Substitutions in a minibinder against a Collimonas Sel1 repeat protein

The starting design is a 69-residue minibinder whose three helices all lie against the target, a Sel1 repeat family protein from Collimonas, possibly one domain of it. All structures and binding effects here are computed, not measured.

Target sequence: MAADGGDGGANFVLGSMYEQGIEVDKDLTKAALWYSKGAELGFFMCQYNLSLLYTSGFGVPQDLVEAYKWAELAANSGPPDATTLRDFLKPRLSEVQRAKAERLVSDWQATHQKRKWQQL

Starting binder sequence: MEEDEKDEKLLKKLRKALESTEFKRIFRAFLEYINNISKKGIDILEAIEELKKAMREFAKRIYELIKED

In silico complex, binder last:
């Protein structure tokens, strides 16, 4: 089997197709759903994009705690450049919100297998 | 629903494409490109936008792989 996350990568591409309206009508709610599936598999591109949707409130209700959670997970699982969104969000959350998001990150990591961003 | 069936067909094609040598090449090029974003000395919002733009283009390139099949 390819090292993949075949489902993670496929979820990312389909999420992006709905976000951009490629071959489907643009639908940010569906984009968020597909990104969420890949995010749960640990695929950093899905986590990063899901975080952006929670940051903006497009496709899902705005939720800076969820945004920070997924940005942190993307930073942990992705290349160094994936830290940008976490760093952008950090001063935009209260200390209580950041603490809650960090707990969600810890809970997520306790129940999910780590993925290295260089693996195909 | 019809849209759900379209999604499943696309997922099948995407899973197959993700095993290909062409995907691996596109993915490595993408990772090399994004690895350089932080080295540009650009502000954080611009870096976020550059990474998002790269991901959108990457998804487009992968879709183009399955469109030709």
């Amino acid at each position: 089997m390819a090292a993949d996350g075949g489902d993670g990568g496929a979820n990312f591409v389909l999420g992006s197709m709905y976000e951009q309206g490629i071959e489907v009508d643009k639908d940010l709610t569906k984009a968020a759903l597909w990104y969420s599936k890949g995010a749960e598999l640990g695929f950093f591109m899905c986590q990063y994009n899901l975080s952006l949707l929670y940051t903006s409130g497009f496709g899902v209700p705005q939720d800076l705690v969820e945004a920070y959670k997924w940005a942190e997970l993307a930073a942990n699982s992705g290349p160094p450049d994936a830290t940008t969104l976490r760093d952008f969000l950090k001063p935009r959350l209260s200390e209580v919100q950041r603490a809650k998001a960090e707990r969600l990150v810890s809970d997520w990591q306790a129940t999910h297998q780590k993925r290295k961003w260089q693996q195909l | 629903m019809e849209e759900d069936e379209k999604d499943e067909k696309l997922l099948k094609k995407l899973r197959k494409a993700l095993e290909s040598t062409e995907f691996k090449r596109i993915f490595r090029a993408f990772l090399e490109y994004i690895n350089n974003i932080s080295k540009k000395g650009i502000d954080i919002l611009e870096a976020i936008e550059e990474l998002k733009k790269a991901m959108r283009e990457f998804a487009k390139r992968i879709y183009e792989l399955i469109k030709e099949d």

Binder helix 1 lays leucines along the target helix carrying Ala10, Val13 and Leu14. Helix 2 reaches the target's Met45, its Pro79 loop and its C-terminus, while helix 3 runs from target Phe88 past Phe12 to Glu23. Each mutant is compared with the parent, the best design up to that point. All substitutions are in the binder.

The first mutant combines L11F, L14K, F23L and I37T. In the parent, Leu11 and Leu14 cover the target's Ala10, Val13, Leu14 and Trp34, Phe23 meets target Leu120, and Ile37 grazes target Asp81. The predicted verdict is a severely impaired binder. No reliable pose emerges, so the cause is uncertain, though a lysine on this nonpolar patch may be costly.

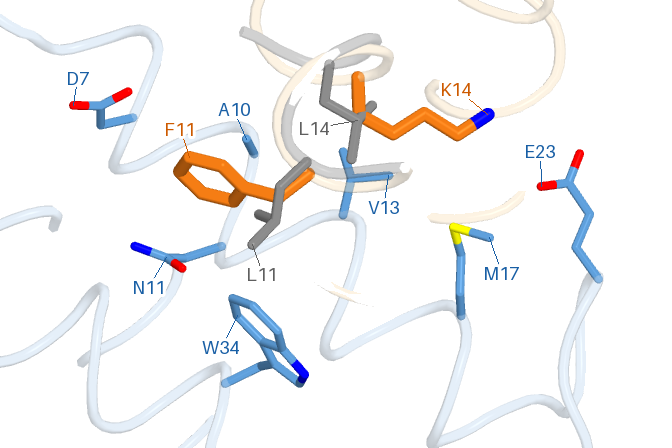
L11F and L14K near target Ala10, Val13 and Trp34, with old side chains gray, new ones orange and target residues blue. Dashes in these pictures mark polar contacts in a single prediction; only those that persist from model to model count as bonds in the text.

The next mutant carries I44V, A47E and I62L. Ile44 rests on the target's Thr84, Asp87 and Phe88, Ala47 brushes its Thr84, and Ile62 touches its Val13. Should these be adopted, the target is expected to be held more weakly. Val44 loses target Asp87, while Leu62 keeps its contact. Glu47 hydrogen-bonds to target Thr84 but sits near target Asp81, so repulsion may add to the thinner packing.

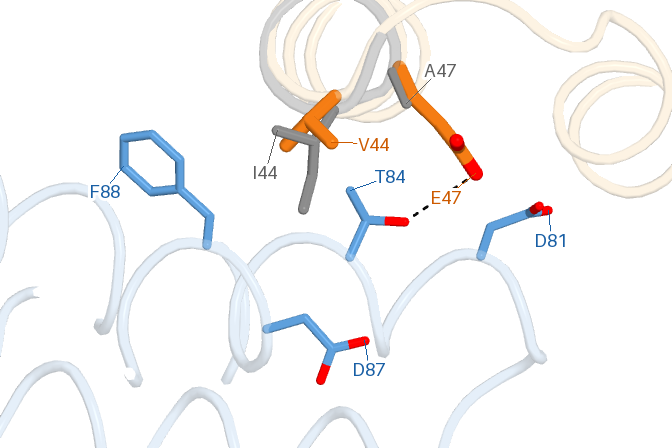
I44V and A47E with target Asp81, Thr84, Asp87 and Phe88.

E19D, F30S and L31R come together. Binder Glu19 has no stable partner, while Phe30 lies on target Met45 and Leu31 on target Trp117. Carrying these, the binder is predicted to bind far worse than the parent. It cannot be placed with confidence, plausibly because helix 2 trades two hydrophobic contacts for polar side chains.

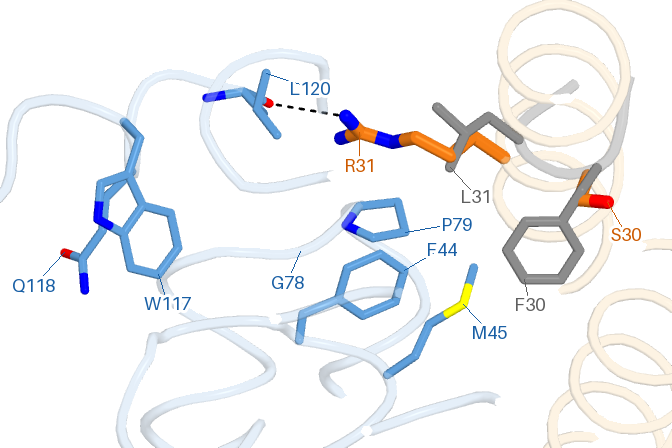
L31R and F30S near target Met45, Pro79 and Trp117.

E19D recurs with L11P and I34L. Leu11 sits among the target's Ala10, Leu14 and Trp34, and Ile34 against its Pro79. For this mutant, computed binding strength shrinks sharply. Pro11 and Leu34 make only glancing contacts, Asp19 makes none that lasts, and binder Asp7 loses its salt bridge to target Lys30. Proline lacks a backbone amide hydrogen and probably distorts helix 1.

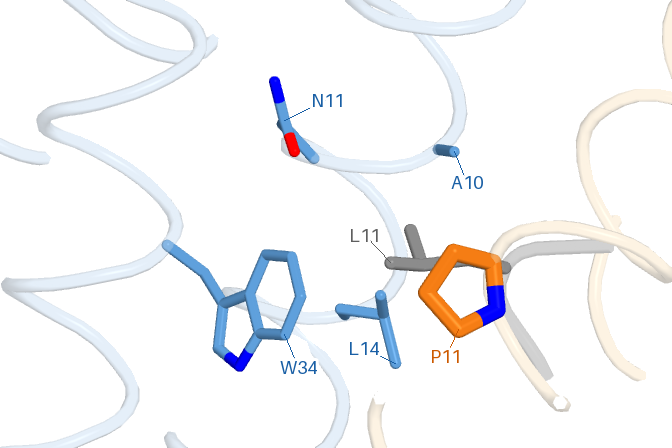
L11P with target Ala10, Leu14 and Trp34.

L45Y, A47L and K67G alter helix 3, where Leu45 touches target Phe88, Ala47 skims target Thr84 and Lys67 has no regular partner. The model points to a large impairment. Leu47 settles against target Thr84, but Tyr45 and Gly67 stay off the target, and binder Lys52 and Tyr63 lose hydrogen bonds. The lost Phe88 contact and glycine's low helix propensity could both contribute.

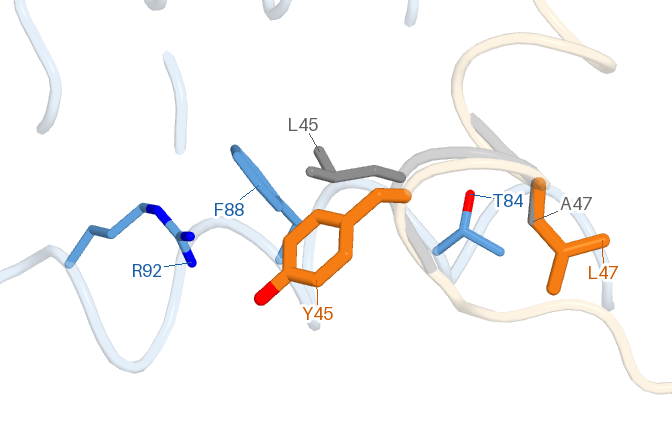
L45Y and A47L near target Thr84, Phe88 and Arg92.

Another mutant joins D7H, I37V, A47L and A59L. Asp7 lies by the target's Leu14 and Trp34, hydrogen-bonds to its Tyr18 and pairs with its Lys30. Ile37 and Ala47 make marginal contacts, and Ala59 touches target Phe12. The modelled result is a much poorer binder. His7 keeps the hydrogen bond but not the salt bridge. Leu59 presses into the target between Val13 and Ile22 and the pose moves, suggesting limited room there.

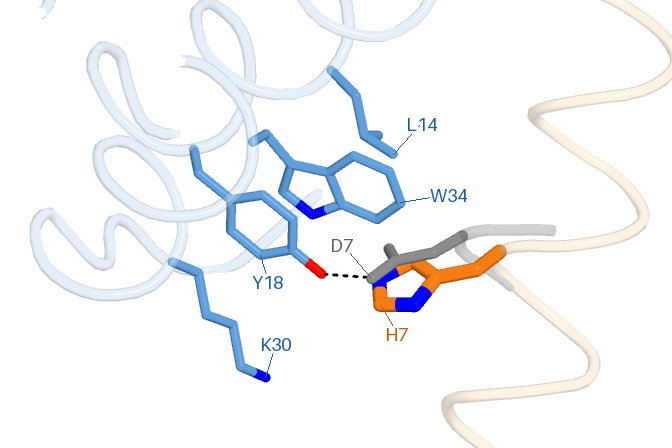
D7H with target Leu14, Tyr18, Lys30 and Trp34.

L14Y, L18V, L51R and F58L span two helices. Leu14 contacts the target's Ala10 and Val13, Leu18 its Gly6, Gly9 and Ala10, Leu51 its Tyr48, and Phe58 its Phe12 and Met45. With these in place, the target should be held about as tightly, by prediction, and the parent stays. In a shifted pose, Tyr14 and Arg51 add hydrogen bonds to target Glu23 and Tyr48, respectively. Val18 and Leu58 cover less, and binder Ser38 releases target Asp81, so gains and losses may cancel.

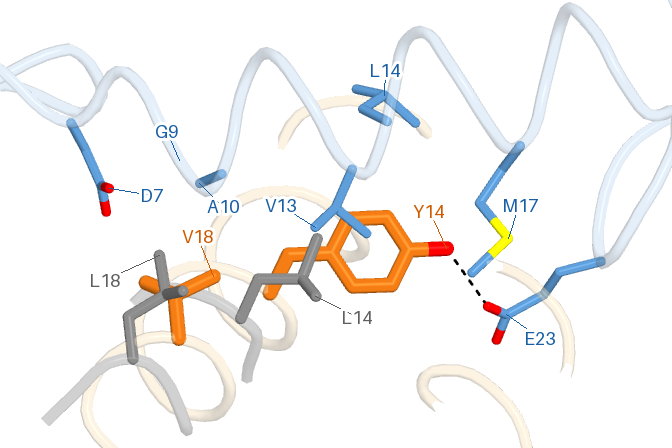
L14Y and L18V with target Gly9, Ala10, Val13, Met17 and Glu23.

S38H, I44Y and K67N follow. Ser38 hydrogen-bonds to target Asp81, Ile44 lies on the target's Thr84, Asp87 and Phe88, and Lys67 is free. This mutant is predicted to bind worse than the parent. His38 and Tyr44 keep the old partners, so local contacts offer little explanation, although the distant salt bridge from binder Asp7 to target Lys30 disappears.

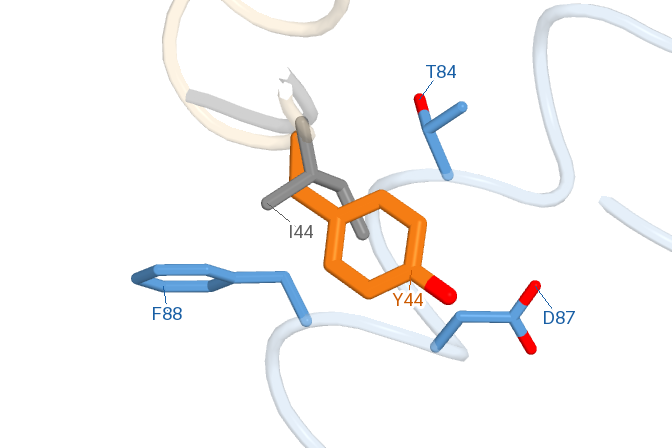
I44Y with target Thr84, Asp87 and Phe88.

L11I, L18E and M55Q are tested together. Leu11 meets the target's Ala10, Leu14 and Trp34, Leu18 its Gly6, Gly9 and Ala10, and Met55 its Phe12, Phe44, Met45 and Tyr48. Predicted binding strength grows, and this mutant becomes the parent. The pose shifts, with Ile11 retaining the same partners. Glu18 hydrogen-bonds to the backbone of target Gly9 and Ala10, probably capping the free amides at the start of that helix. Gln55 stays on target Phe12 and hydrogen-bonds to the target's Ser16, Glu19, Tyr35 and Asn49. Satisfying these polar groups likely helps, although no substitution is isolated.

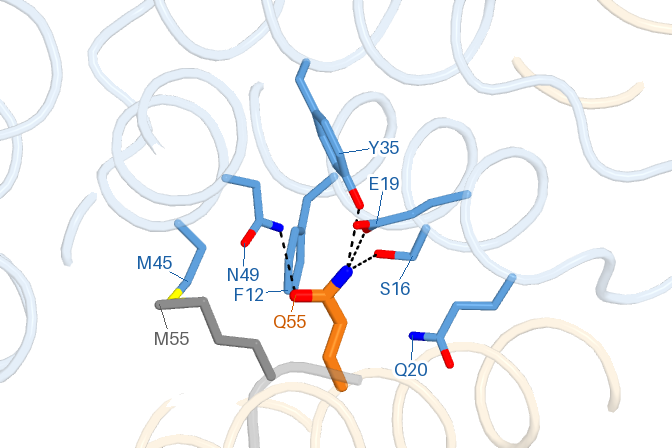
M55Q with target Phe12, Ser16, Glu19, Tyr35 and Asn49.

The new parent receives E3V, S38E, I44L and A47F. Glu3 pairs with target Lys30, Ser38 contacts the target's Pro80 and Asp81, Ile44 its Thr84, Leu85 and Phe88, and Ala47 only skirts its Asp81. The computed outcome is an improvement, and all four are carried forward. Val3 leaves the target, but binder Asp4 takes over the salt bridge. Leu44 keeps the same partners, Phe47 reaches target Pro80, and Glu38 hydrogen-bonds to the backbone of target Asp81. Binder Phe27 also gains target Phe12 and Met45. Fuller coverage of the proline loop may account for part of the gain.

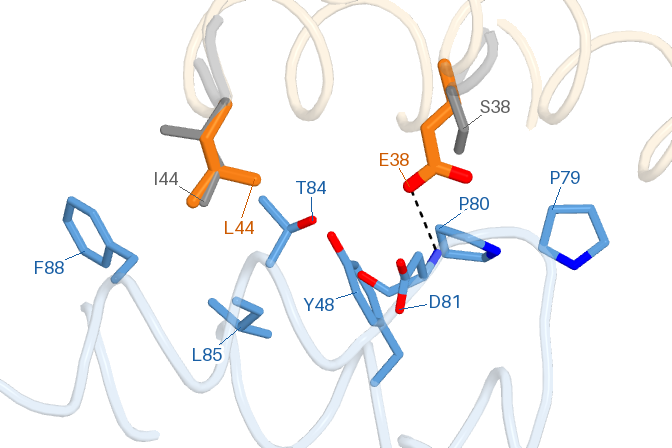
I44L and S38E with target Pro80, Asp81, Thr84, Leu85 and Phe88.

I11Y, F27D, K52H and Q55F come next. Ile11 sits by target Trp34, and Phe27 spans the target's Ala3, Gly5, Phe12, Phe43, Phe44 and Met45. Lys52 pairs with target Glu19, and it and Gln55 both hydrogen-bond to target Asn49. The prediction is a greatly weakened binder. Tyr11 keeps its partners, but Asp27 nearly leaves the target, His52 loses the salt bridge and Phe55 forms no hydrogen bonds. Charge at a hydrophobic patch and rings at a polar one both appear mismatched.

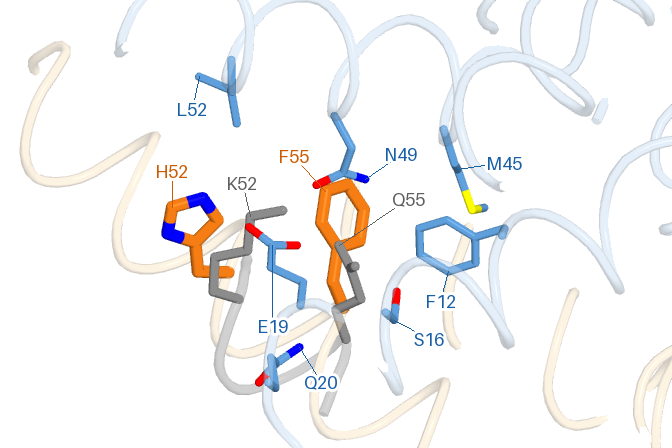
Q55F and K52H with target Phe12, Ser16, Glu19 and Asn49.

Another set comprises I11E, R15V, F30Y and K52Q. Ile11 touches target Ala10, Leu14 and Trp34, Arg15 grazes target Ala10, Phe30 covers target Phe12 and Met45, and Lys52 pairs with target Glu19. If these are adopted, the modelled hold on the target weakens. Val15 meets target Gly5 and Tyr30 keeps both partners. Glu11 loses target Ala10, and Gln52 bonds only to target Gln20. Charge beside nonpolar residues and the missing salt bridge are plausible costs.

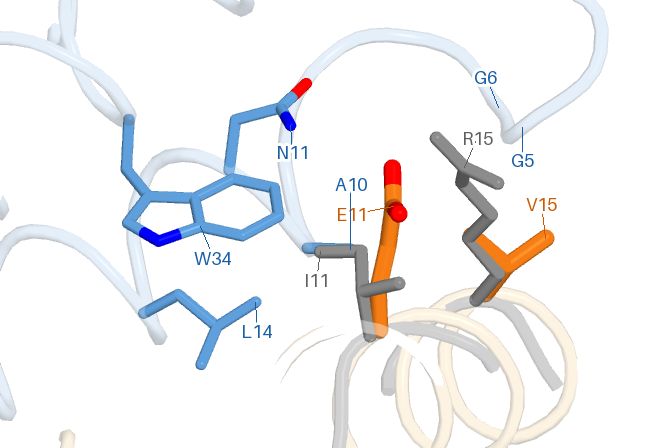
I11E and R15V with target Gly5, Ala10, Leu14 and Trp34.

R15Q, F30H, L31V and K52R are combined. Arg15 is marginal, Phe30 and Leu31 cover the target's Phe12, Met45, Phe44 and Pro79, and Lys52 links its Glu19, Gln20 and Asn49. So substituted, the binder is expected to bind less well than the parent. Gln15 adds hydrogen bonds to the target backbone and Val31 keeps its partners. Arg52 preserves the salt bridge but loses target Asn49, and both His30 and binder Phe27 lose target Phe12. Charge alone may not replace lysine's fit, though the lost aromatic packing could matter as much.

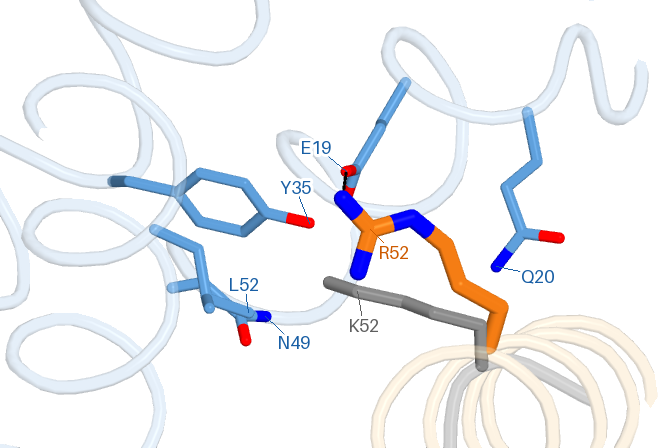
K52R with target Glu19, Gln20 and Asn49.

F23Q, K52E and Y63L replace residues touching, respectively, the target's Gly5, Gly9 and Val13, its Glu19, Gln20 and Asn49, and its Met17 and Glu23. Predicted binding strength falls steeply. Gln23 disengages, Leu63 trades target Glu23 for Val13, and Glu52 faces the like charge of target Glu19. Turning an attraction into a repulsion probably compounds the lost packing.

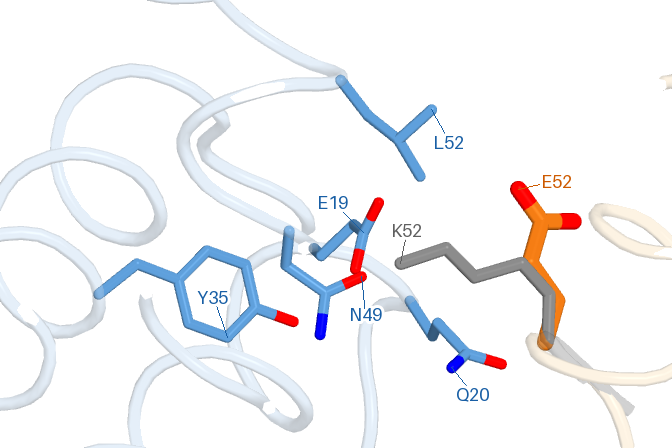
K52E with target Glu19, Gln20 and Asn49.

L44V, A59F and I62L lie in helix 3. Leu44 contacts the target's Thr84, Leu85 and Phe88, Ala59 lightly meets its Val13, Ser16, Met17 and Ile22, and Ile62 touches its Val13. A large impairment is predicted. Val44 retains only target Phe88, and Leu62 keeps its partner. Phe59 makes fuller contact, but the pose moves and the salt bridges to target Lys30 break. As with leucine, bulk at 59 may pry the binder out of position.

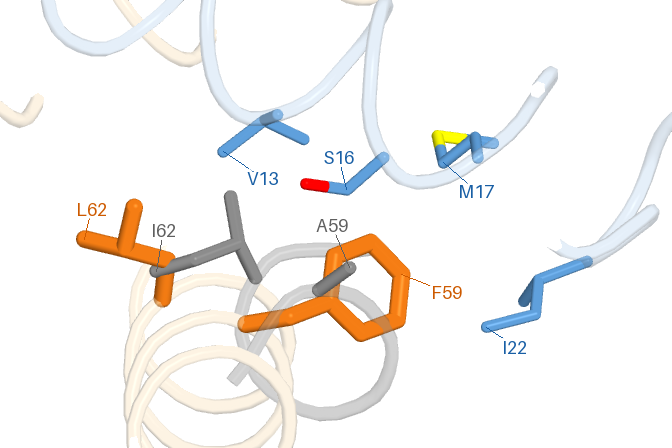
A59F and I62L with target Val13, Ser16, Met17 and Ile22.

E18D, L31G, L44E and I48E form the next mutant. Glu18 bonds to the backbone of target Gly9 and Ala10, Leu31 meets the target's Phe44 and Pro79, Leu44 its Thr84, Leu85 and Phe88, and Ile48 its Leu52. The computed verdict is a far weaker binder. The shorter Asp18 bonds to target Gly6 instead, apparently unable to reach the helix end. Gly31 and Glu44 give up most of their packing, and Glu48 puts a charge against target Leu52.

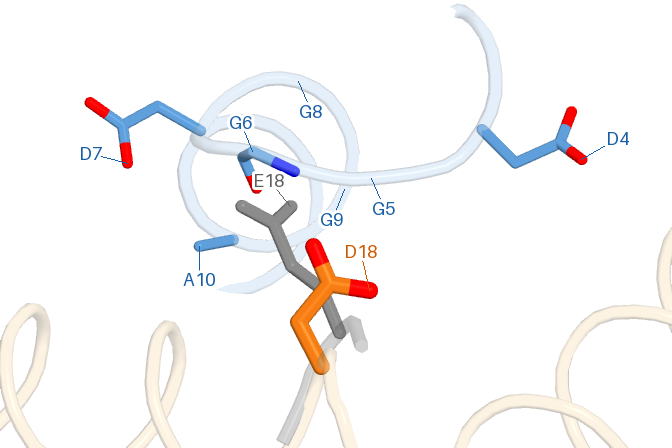
E18D with target Gly5, Gly6, Gly9 and Ala10.

E18R, K52Y, F58H and A59Y are introduced together. Glu18 bonds to the target backbone, Lys52 pairs with target Glu19, Phe58 covers target Phe12 and Val13, and Ala59 sits lightly beside them. With this set, the target is predicted to be held much more weakly. No dependable pose is found. Arginine cannot accept the backbone hydrogen bonds, and the tyrosines remove a charge and add bulk, but these explanations remain conjecture.

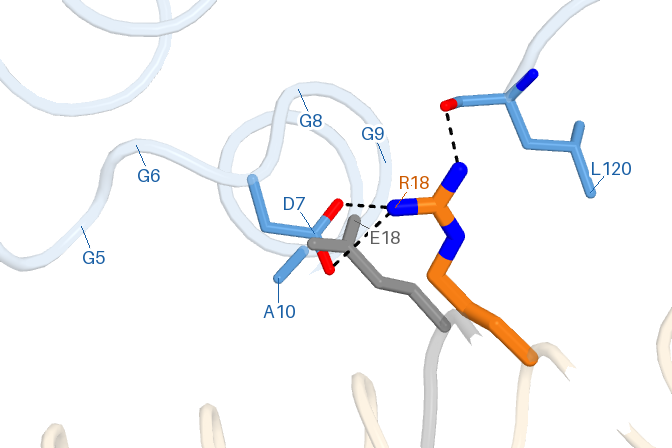
E18R near target Gly6, Gly9 and Ala10.

D7N, K52E, R56F and F58Y make up a further mutant. Asp7 and Lys52 form salt bridges with target Lys30 and Glu19, respectively, Arg56 hydrogen-bonds to target Gln20, and Phe58 lies on target Phe12 and Val13. Bearing these, the binder is modelled to bind far worse than the parent. Tyr58 keeps its partners, and Asn7 still bonds to target Tyr18. However, both salt bridges vanish, Phe56 loses the hydrogen bond, and Glu52 again faces target Glu19, suggesting a largely electrostatic penalty.

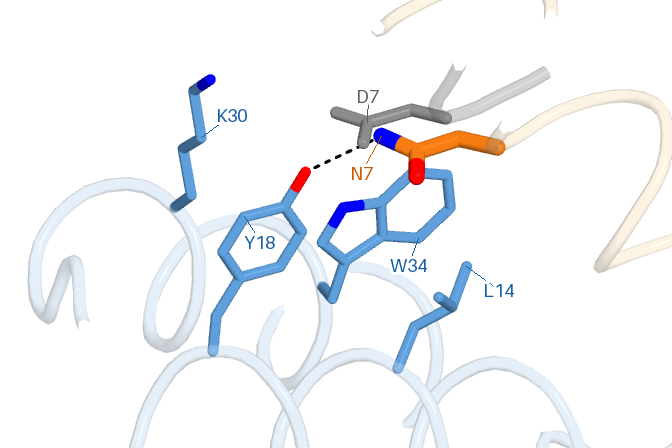
D7N with target Tyr18, Lys30 and Trp34.

The best design overall carries E3V, L11I, L18E, S38E, I44L, A47F and M55Q. It is predicted to bind far better than the starting design, with a confidently modelled interface.

Final binder sequence: MEVDEKDEKLIKKLRKAEESTEFKRIFRAFLEYINNIEKKGIDLLEFIEELKKAQREFAKRIYELIKED

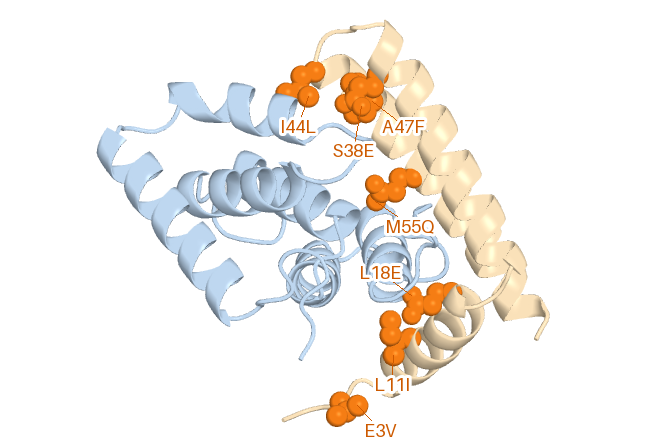
The whole final complex, with the target pale blue, the binder pale orange and side chains that differ from the start as orange spheres.

Because substitutions come in groups, preferences at single positions are inferences. The predictions favor a hydrophobic framework: aliphatic side chains at binder positions 11 and 44 for the target's Trp34 and Phe88 patches, and phenylalanines at 23, 27, 30 and 58 around its Phe12, Val13 and Met45. Leu31 and Phe47 cover the target's Pro79 and Pro80, with Glu38 bonding to the adjoining backbone.

Within that framework, the predictions favor precisely matched polar groups: Asp7 for the target's Tyr18 and Lys30, Glu18 for the backbone at its Gly9 and Ala10, Lys52 for its Glu19 and Asn49, and Gln55 for its Ser16, Tyr35 and Asn49. They disfavor an acid at binder position 52, bulk at 59, proline in helix 1, and charged or very small side chains in place of the hydrophobic contacts at 11, 27, 30, 31 and 44.